The target is a general stress protein from Bacteroidota: MFHIMKTSEDLQAALDASQEKPIVIFKHSATCPFSAAAQIEVAHAKHDLDVYGIVLQYTPDLKMEIAEKLDVEHQSPQAITVYKGKAVNHYWRGDIQERTLKNEVKELTEA

The starting binder is a 72-residue minibinder: DEEEEESLREFYLISLRVSYDFRRKHLGLSAEEVVRIFVEKARRFDDPDARRLYLEAMNIFLSARGLSFFDQ

The two are predicted to dock like this:
């Protein structure tokens, strides 16, 4: 399931959803080739990942709020796996891959 | 579902708007060069539903600016 985040309320909804199952926060930089590739990897309809995406240039306030609430240094682009309101891992640029995220979510769900 | 498709289409549309503005203003690319980049990116989606939503977002974006993604 893909969800766009535009407000602090949208971020809170993602953190609340993470209490039930792992979710992925995706920070997209619309000006970066690495982020264009990451977008193709994680921002589509065919996977079972619950992805909450922001466009960094459109919602710059959320960039820092995410980093502060999850205690994860901001990177651009970035994917963060979140479970029970806490960041479990984060990935940058070419490390943002559907298979990596799927494997991690599976491990968290099965643990 | 319709809510997920709308969310994803909006994400693509916002991304296209930001990317176009950056490439035009800061990289000096022509409108045609940027549109070609967008069309090439659409082909990279393996998921046909994602590709369709991306193209729909691109059409909304281009129509608002009087542009076309088809070279004739």
């Amino acid at each position: 399931m893909f969800h766009i985040m535009k407000t602090s309320e949208d971020l809170q909804a993602a953190l609340d959803a993470s209490q039930e199952k792992p979710i992925v926060i995706f920070k997209h930089s619309a000006t970066c080739p690495f982020s264009a590739a990451a977008q193709i990897e994680v921002a589509h309809a065919k996977h079972d990942l619950d992805v909450y995406g922001i466009v960094l240039q459109y919602t710059p306030d959320l960039k820092m709020e995410i980093a502060e609430k999850l205690d994860v240094e901001h990177q651009s682009p970035q994917a963060i796996t979140v479970y029970k309101g806490k960041a479990v891992n984060h990935y940058w640029r070419g490390d943002i891959q559907e298979r990596t995220l799927k494997n991690e979510v599976k491990e968290l769900t099965e643990a | 579902d319709e809510e997920e498709e709308e969310s994803l289409r909006e994400f693509y549309l916002i991304s296209l708007r930001v990317s176009y503005d950056f490439r035009r203003k800061h990289l000096g690319l022509s409108a045609e060069e940027v549109v070609r980049i967008f069309v090439e990116k659409a082909r990279r989606f393996d998921d046909p539903d994602a590709r369709r939503l991306y193209l729909e977002a691109m059409n909304i974006f281009l129509s608002a600016r009087g542009l076309s993604f088809f070279d004739q």

The site spans target strands carrying Phe2, Ile4, Phe26, His28 and Val55, a helix carrying Gln39, Ile40, Ala43 and His44, and nearby loops. The binder lays its first helix across it, with support from its second and third helices and the loop between them. All structures and binding effects here are computed, not measured. Each step changes the template, the best design so far.

## Step 1: first helix

Is isoleucine in place of Val18 positive, negative or null for affinity?

Positive, by prediction, and this becomes the template. Both side chains touch the target's Ala30 and Gln57, so the extra carbon may simply fill the space better. The binder's Ser15 also gains a hydrogen bond to target His28.

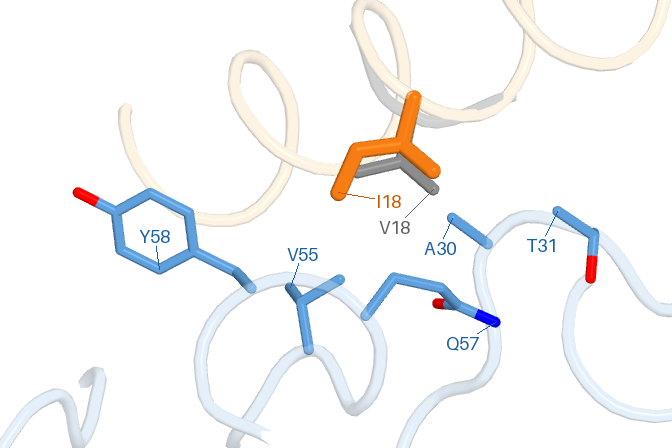
Isoleucine (orange) in place of Val18 (gray), with target Ala30, Gln57 and Tyr58 in blue. Only one of the repeated predictions is pictured each time, with dashes for its possible hydrogen bonds; some don't hold up in repeat predictions, and the text doesn't count them.

## Step 2: first helix

Would glycine in place of Glu4, with tyrosine in place of Ile14, strengthen the grip?

No, the predicted grip weakens. Glycine only grazes target Met1. Tyrosine leaves the target's Val55 for Ile4 and Lys6, hydrogen-bonding to the lysine. Either a looser helix, as is common with glycine, or the lost hydrophobic contact could be responsible.

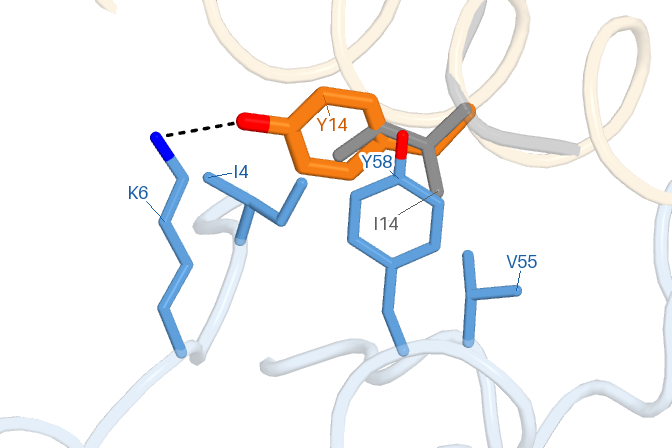
Tyrosine in place of Ile14, with target Ile4, Lys6, Val55 and Tyr58.

## Step 3: first helix and loop

Are arginine in place of Glu10 and glutamate in place of Asp47 likely to make the binder stickier?

No, it is predicted to be far less sticky. A salt bridge to target Lys6 gives way to two neighboring positive charges. In the loop, the longer glutamate loses aspartate's hydrogen bonds to the backbone of target Ala45 and Lys46. Both plausibly hurt.

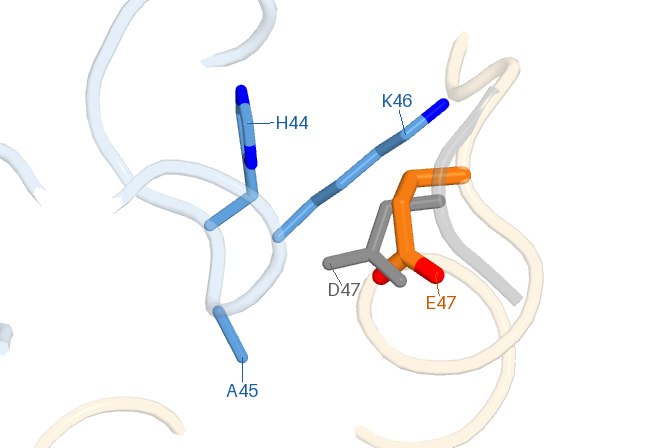
Glutamate in place of Asp47, with target His44, Ala45 and Lys46.

## Step 4: first helix and loop

How does a variant with methionine in place of Phe11 and leucine in place of both Tyr12 and Asp47 compare?

Far behind the template in predicted binding, with no reliable bound structure. Phe11 normally nestles among target residues including Phe2, Ile4, Phe26 and Val55, while Tyr12 and Asp47 hydrogen-bond to the target's backbone. The ring and both bonding groups go together, so blame cannot be divided.

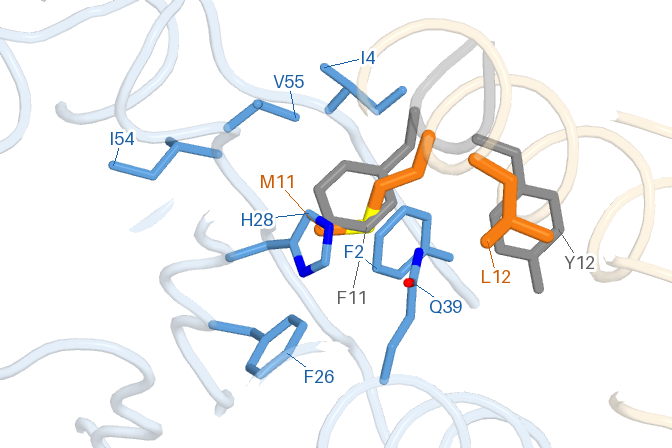
Methionine and leucine in place of Phe11 and Tyr12, with target Phe2, Phe26 and Gln39.

## Step 5: first helix and loop

Could phenylalanine in place of Leu8, arginine in place of Ile14 and glutamate in place of Phe45 boost affinity?

No, predicted binding falls sharply, and the binder finds no dependable position. Leu8 normally meets target Phe2 and Ala43. The other two changes put charges where hydrophobic side chains cover target Val55 and Ile40, a possible cause.

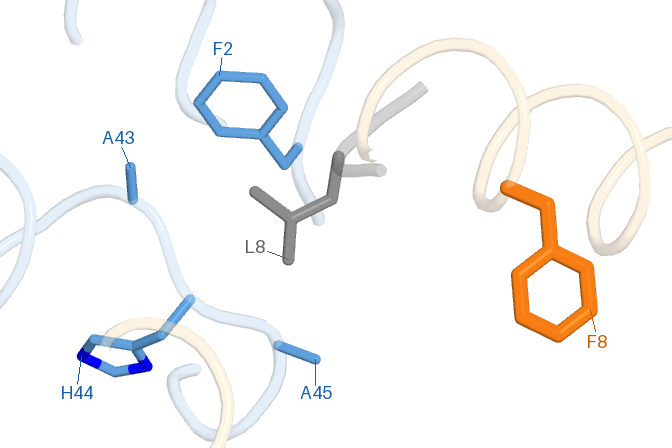
Phenylalanine in place of Leu8, laid onto the template's pose, with target Phe2, Ala43 and His44.

## Step 6: third helix

Does glutamate in place of Ile60 count as a gain, a loss or neither?

Neither, most likely: computed affinity is about level, and the template stays. Some contacts shift elsewhere, but neither side chain steadily touches the target.

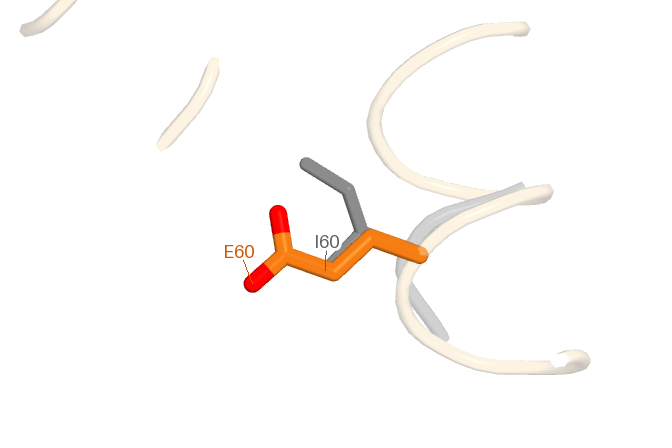
Glutamate in place of Ile60, with no target residue close enough to draw.

## Step 7: first helix

Would threonine in place of Ile14 tighten the hold?

No, the modelled hold weakens. Threonine still reaches target Val55 and Tyr58, but its hydroxyl probably suits that hydrophobic patch less well than isoleucine's hydrocarbon.

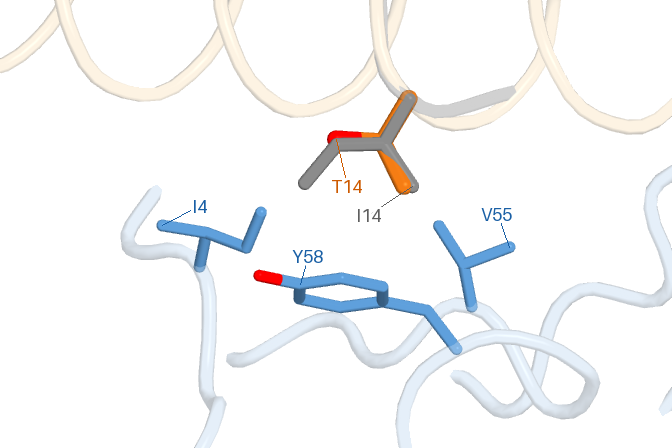
Threonine in place of Ile14, with target Ile4, Val55 and Tyr58.

## Step 8: first helix

Is asparagine in place of Ile14 likely to make the binder stickier?

No, less sticky is the prediction. Contact with target Val55 and Tyr58 again survives, suggesting that the polar side chain is the trouble: an amide gives up water here with no hydrogen bond in return.

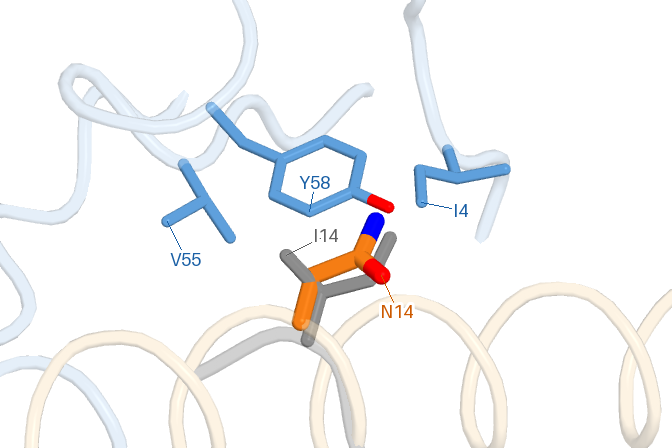
Asparagine in place of Ile14, with target Ile4, Val55 and Tyr58.

## Step 9: first helix

How does leucine in place of Glu10 stack up against the template?

Roughly level in predicted binding, so it is not kept. The salt bridge to target Lys6 disappears, but leucine rests against that lysine and target Ile4. Nonpolar contact may make up for the lost charge pair.

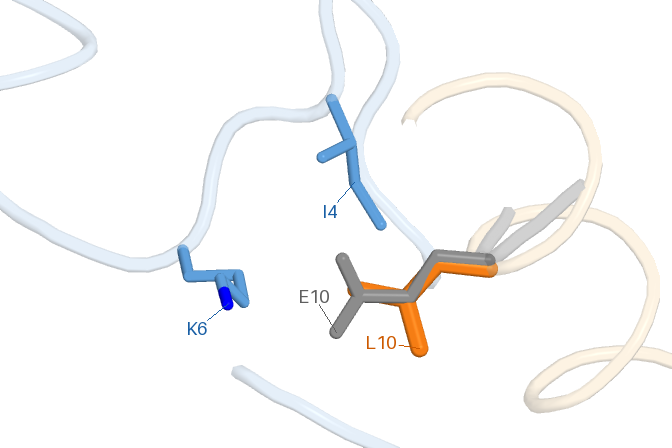
Leucine in place of Glu10, with target Ile4 and Lys6.

## Step 10: first helix

Could methionine in place of Glu10, with valine in place of Phe11, boost binding?

No, predicted binding drops steeply, and no credible complex emerges. Since position 10 tolerates leucine, suspicion falls on valine, which seems too short to fill phenylalanine's pocket.

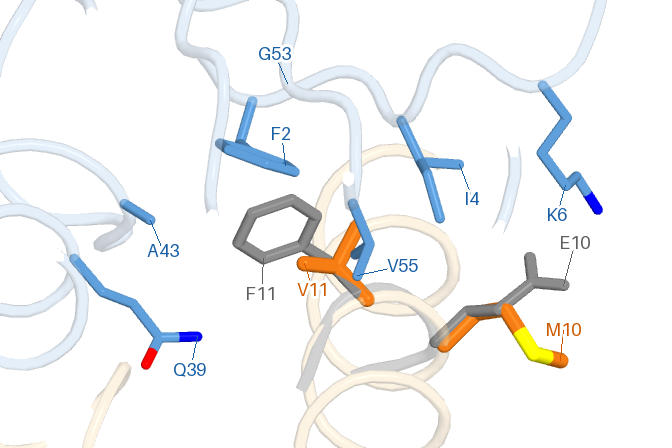
Methionine and valine in place of Glu10 and Phe11, laid onto the template's pose, with target Phe2, Ile4, Lys6 and Val55.

## Step 11: first two helices and loop

Are leucine in place of Phe22, glutamine in place of Arg44 and threonine in place of Asp47 positive, negative or null together?

Strongly negative for predicted affinity. Leucine and glutamine keep their contacts with target Thr31 and Ile40, respectively. Threonine loses aspartate's backbone hydrogen bonds and scarcely reaches target Lys46, making it the likeliest cause, though it is not tested alone.

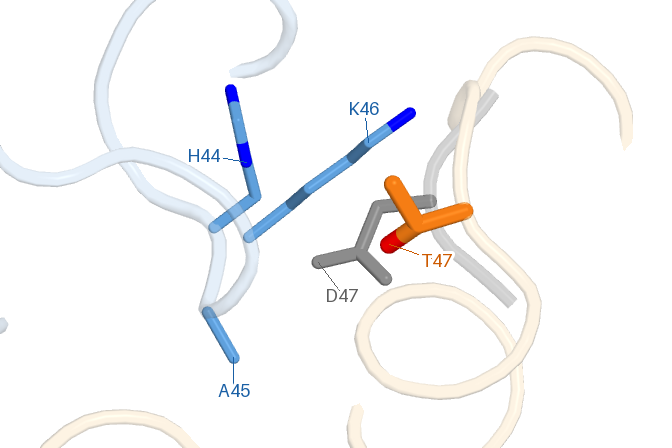
Threonine in place of Asp47, with target His44, Ala45 and Lys46.

## Step 12: first and third helices

Would tyrosine in place of both Phe11 and Ala50 strengthen the grip?

No, the computed grip is much weaker. Tyr11 hydrogen-bonds to target His28 and Gln39 but loses the target's Ile4, Phe26, Gly53 and Ile54. Tyr50 trades target His44 for contacts including hydrogen bonds to Lys46 and His47. The new bonds apparently cannot repay a poorly filled pocket, though the bulk at position 50 may also cost something.

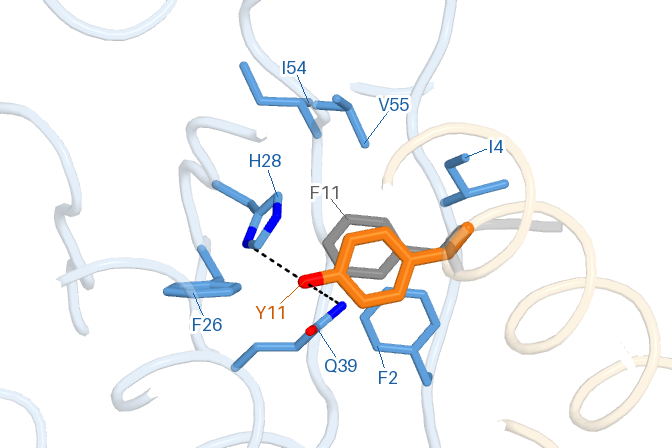
Tyrosine in place of Phe11, with target Phe2, Phe26, His28 and Gln39.

## Step 13: first two helices

Are serine in place of Glu4 and arginine in place of Lys41 likely to make the binder stickier?

Yes, it is predicted to be stickier, and both changes enter the template. Serine keeps contact with target Met1 and hydrogen-bonds to the backbone of target Phe2. Arginine gives up lysine's hydrogen bond to target Gln39 and only brushes the target's Ala36. The contacts point toward serine, but neither change is isolated.

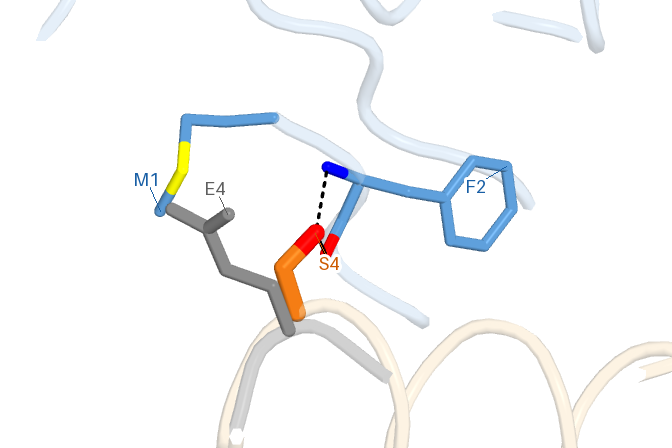
Serine in place of Glu4, with target Met1 and Phe2.

## Step 14: N-terminus, first and third helices

How does a variant with glutamate in place of Asp1, leucine in place of Phe11 and asparagine in place of Asp49 compare?

Far behind in predicted binding, without a trustworthy bound structure. Asp1 and Asp49 have only peripheral contacts, at target Met1 and around target His47. Losing the flat ring from the Phe11 pocket is the more plausible explanation.

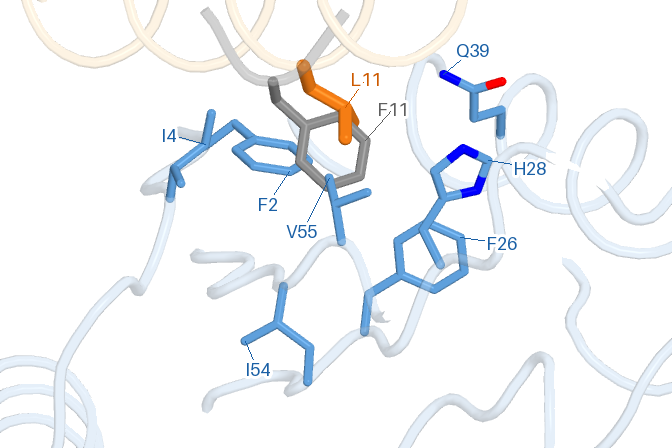
Leucine in place of Phe11, with target Phe2, Ile4, Phe26 and Val55.

## Step 15: first helix

Could methionine in place of both Glu10 and Ile14, with arginine in place of Ile18, boost affinity?

No, predicted affinity declines. Met10 loses the salt bridge to target Lys6, Met14 keeps target Val55 and Tyr58, and Arg18 loses target Ala30. No single cause is clear. The complex does hold together with Met10, which further implicates valine in step 10.

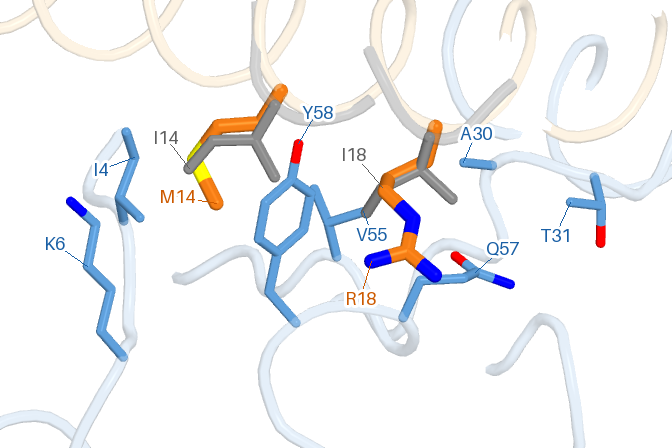
Methionine and arginine in place of Ile14 and Ile18, with target Ala30, Val55, Gln57 and Tyr58.

## Step 16: first helix and loop

Are tryptophan in place of Leu8, phenylalanine in place of Tyr12 and tyrosine in place of Phe45 a gain, a loss or neither?

A predicted gain, and all three join the template. Tryptophan keeps the target's Phe2 and Lys46 and extends to Val42 and Ala43. Phe12 stays against target Gln39, while Tyr45 adds a hydrogen bond to it and still covers target Ile40 and Ala43. Broader contact and the new bond may outweigh Asp47's lost salt bridge to target Lys46, though the credit belongs to the set.

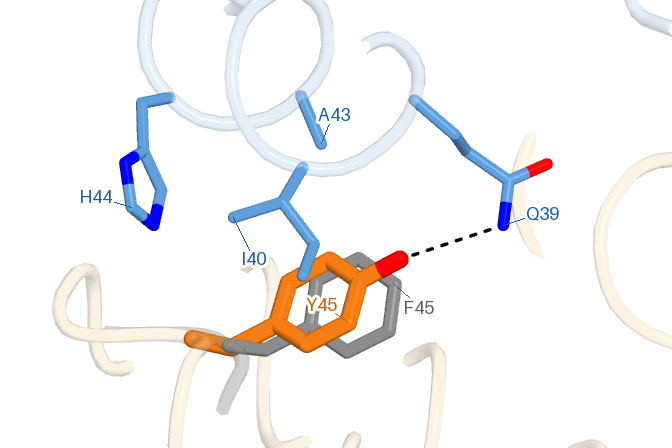
Tyrosine in place of Phe45, with target Gln39, Ile40 and Ala43.

## Step 17: first and third helices

Would valine in place of both Phe22 and Asp49 strengthen the hold?

No, the modelled hold loosens. Val22 still touches target Thr31, with a smaller side chain. Val49 shifts to target Lys46 and cannot make aspartate's hydrogen bond to target His47. Either could matter.

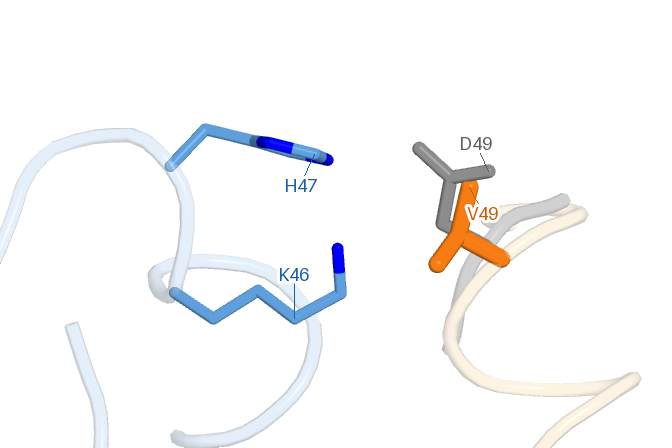
Valine in place of Asp49, with target Lys46 and His47.

## Step 18: first helix

Are aspartate in place of Ser7 and valine in place of Ile14 likely to make the binder stickier?

No, predicted binding is about unchanged, and the template stays. Aspartate adds hydrogen bonds to the target's His3 and Ile4 backbone, while valine keeps a nonpolar contact with target Val55 and Tyr58. Both may be neutral, or a gain may offset a loss.

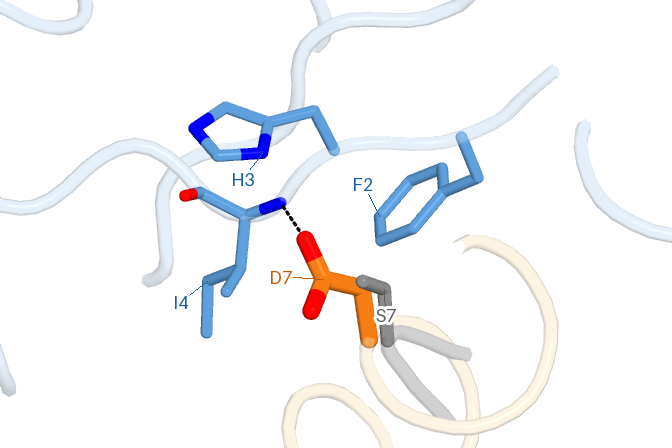
Aspartate in place of Ser7, with target Phe2, His3 and Ile4.

## Step 19: first helix

How does a variant with alanine in place of Glu10, leucine in place of Phe11 and glycine in place of Ser15 stack up?

Far behind in predicted binding, with no convincing placement on the target. It removes the pocket's ring along with the side chains that bond to target Lys6 and His28. The result echoes the other Phe11 replacements.

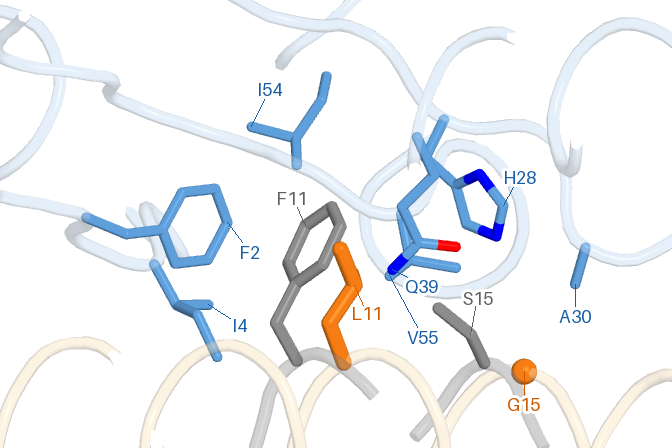
Leucine and glycine in place of Phe11 and Ser15, with target Phe2, Ile4, His28 and Val55.

## What the target wants

The best design is the template from step 16: DEESEESWREFFLISLRISYDFRRKHLGLSAEEVVRIFVERARRYDDPDARRLYLEAMNIFLSARGLSFFDQ

It carries Ser4, Trp8, Phe12, Ile18, Arg41 and Tyr45. Its interface is modelled with confidence, and its predicted binding is far better than the starting binder's.

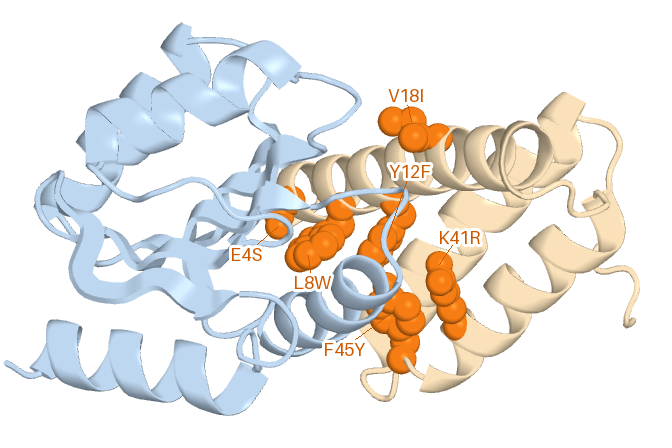
The final complex, with the target pale blue, the binder pale orange and the changed side chains as orange spheres.

Above all, the predictions favor phenylalanine at binder position 11, in the pocket lined by target Phe2, Ile4, Phe26 and Val55. Every variant replacing it fares far worse, though each carries other changes. Along the same helix, they favor a branched hydrophobic side chain at 14, against target Val55 and Tyr58, and isoleucine at 18, against target Ala30. Position 10 accepts glutamate or leucine.

Around the target's helix, they favor aromatics at binder positions 8, 12 and 45, tested as a set, with tyrosine bonding to target Gln39. At the edges they favor short polar side chains: serine at 4 for the backbone of target Phe2, and aspartates at 47 and 49 for target His47. These preferences also come from combined changes.

The predictions argue against polar side chains at 14 and, less directly, against a positive charge facing target Lys6, replacing Asp47, or trading the fit of Phe11 for extra hydrogen bonds.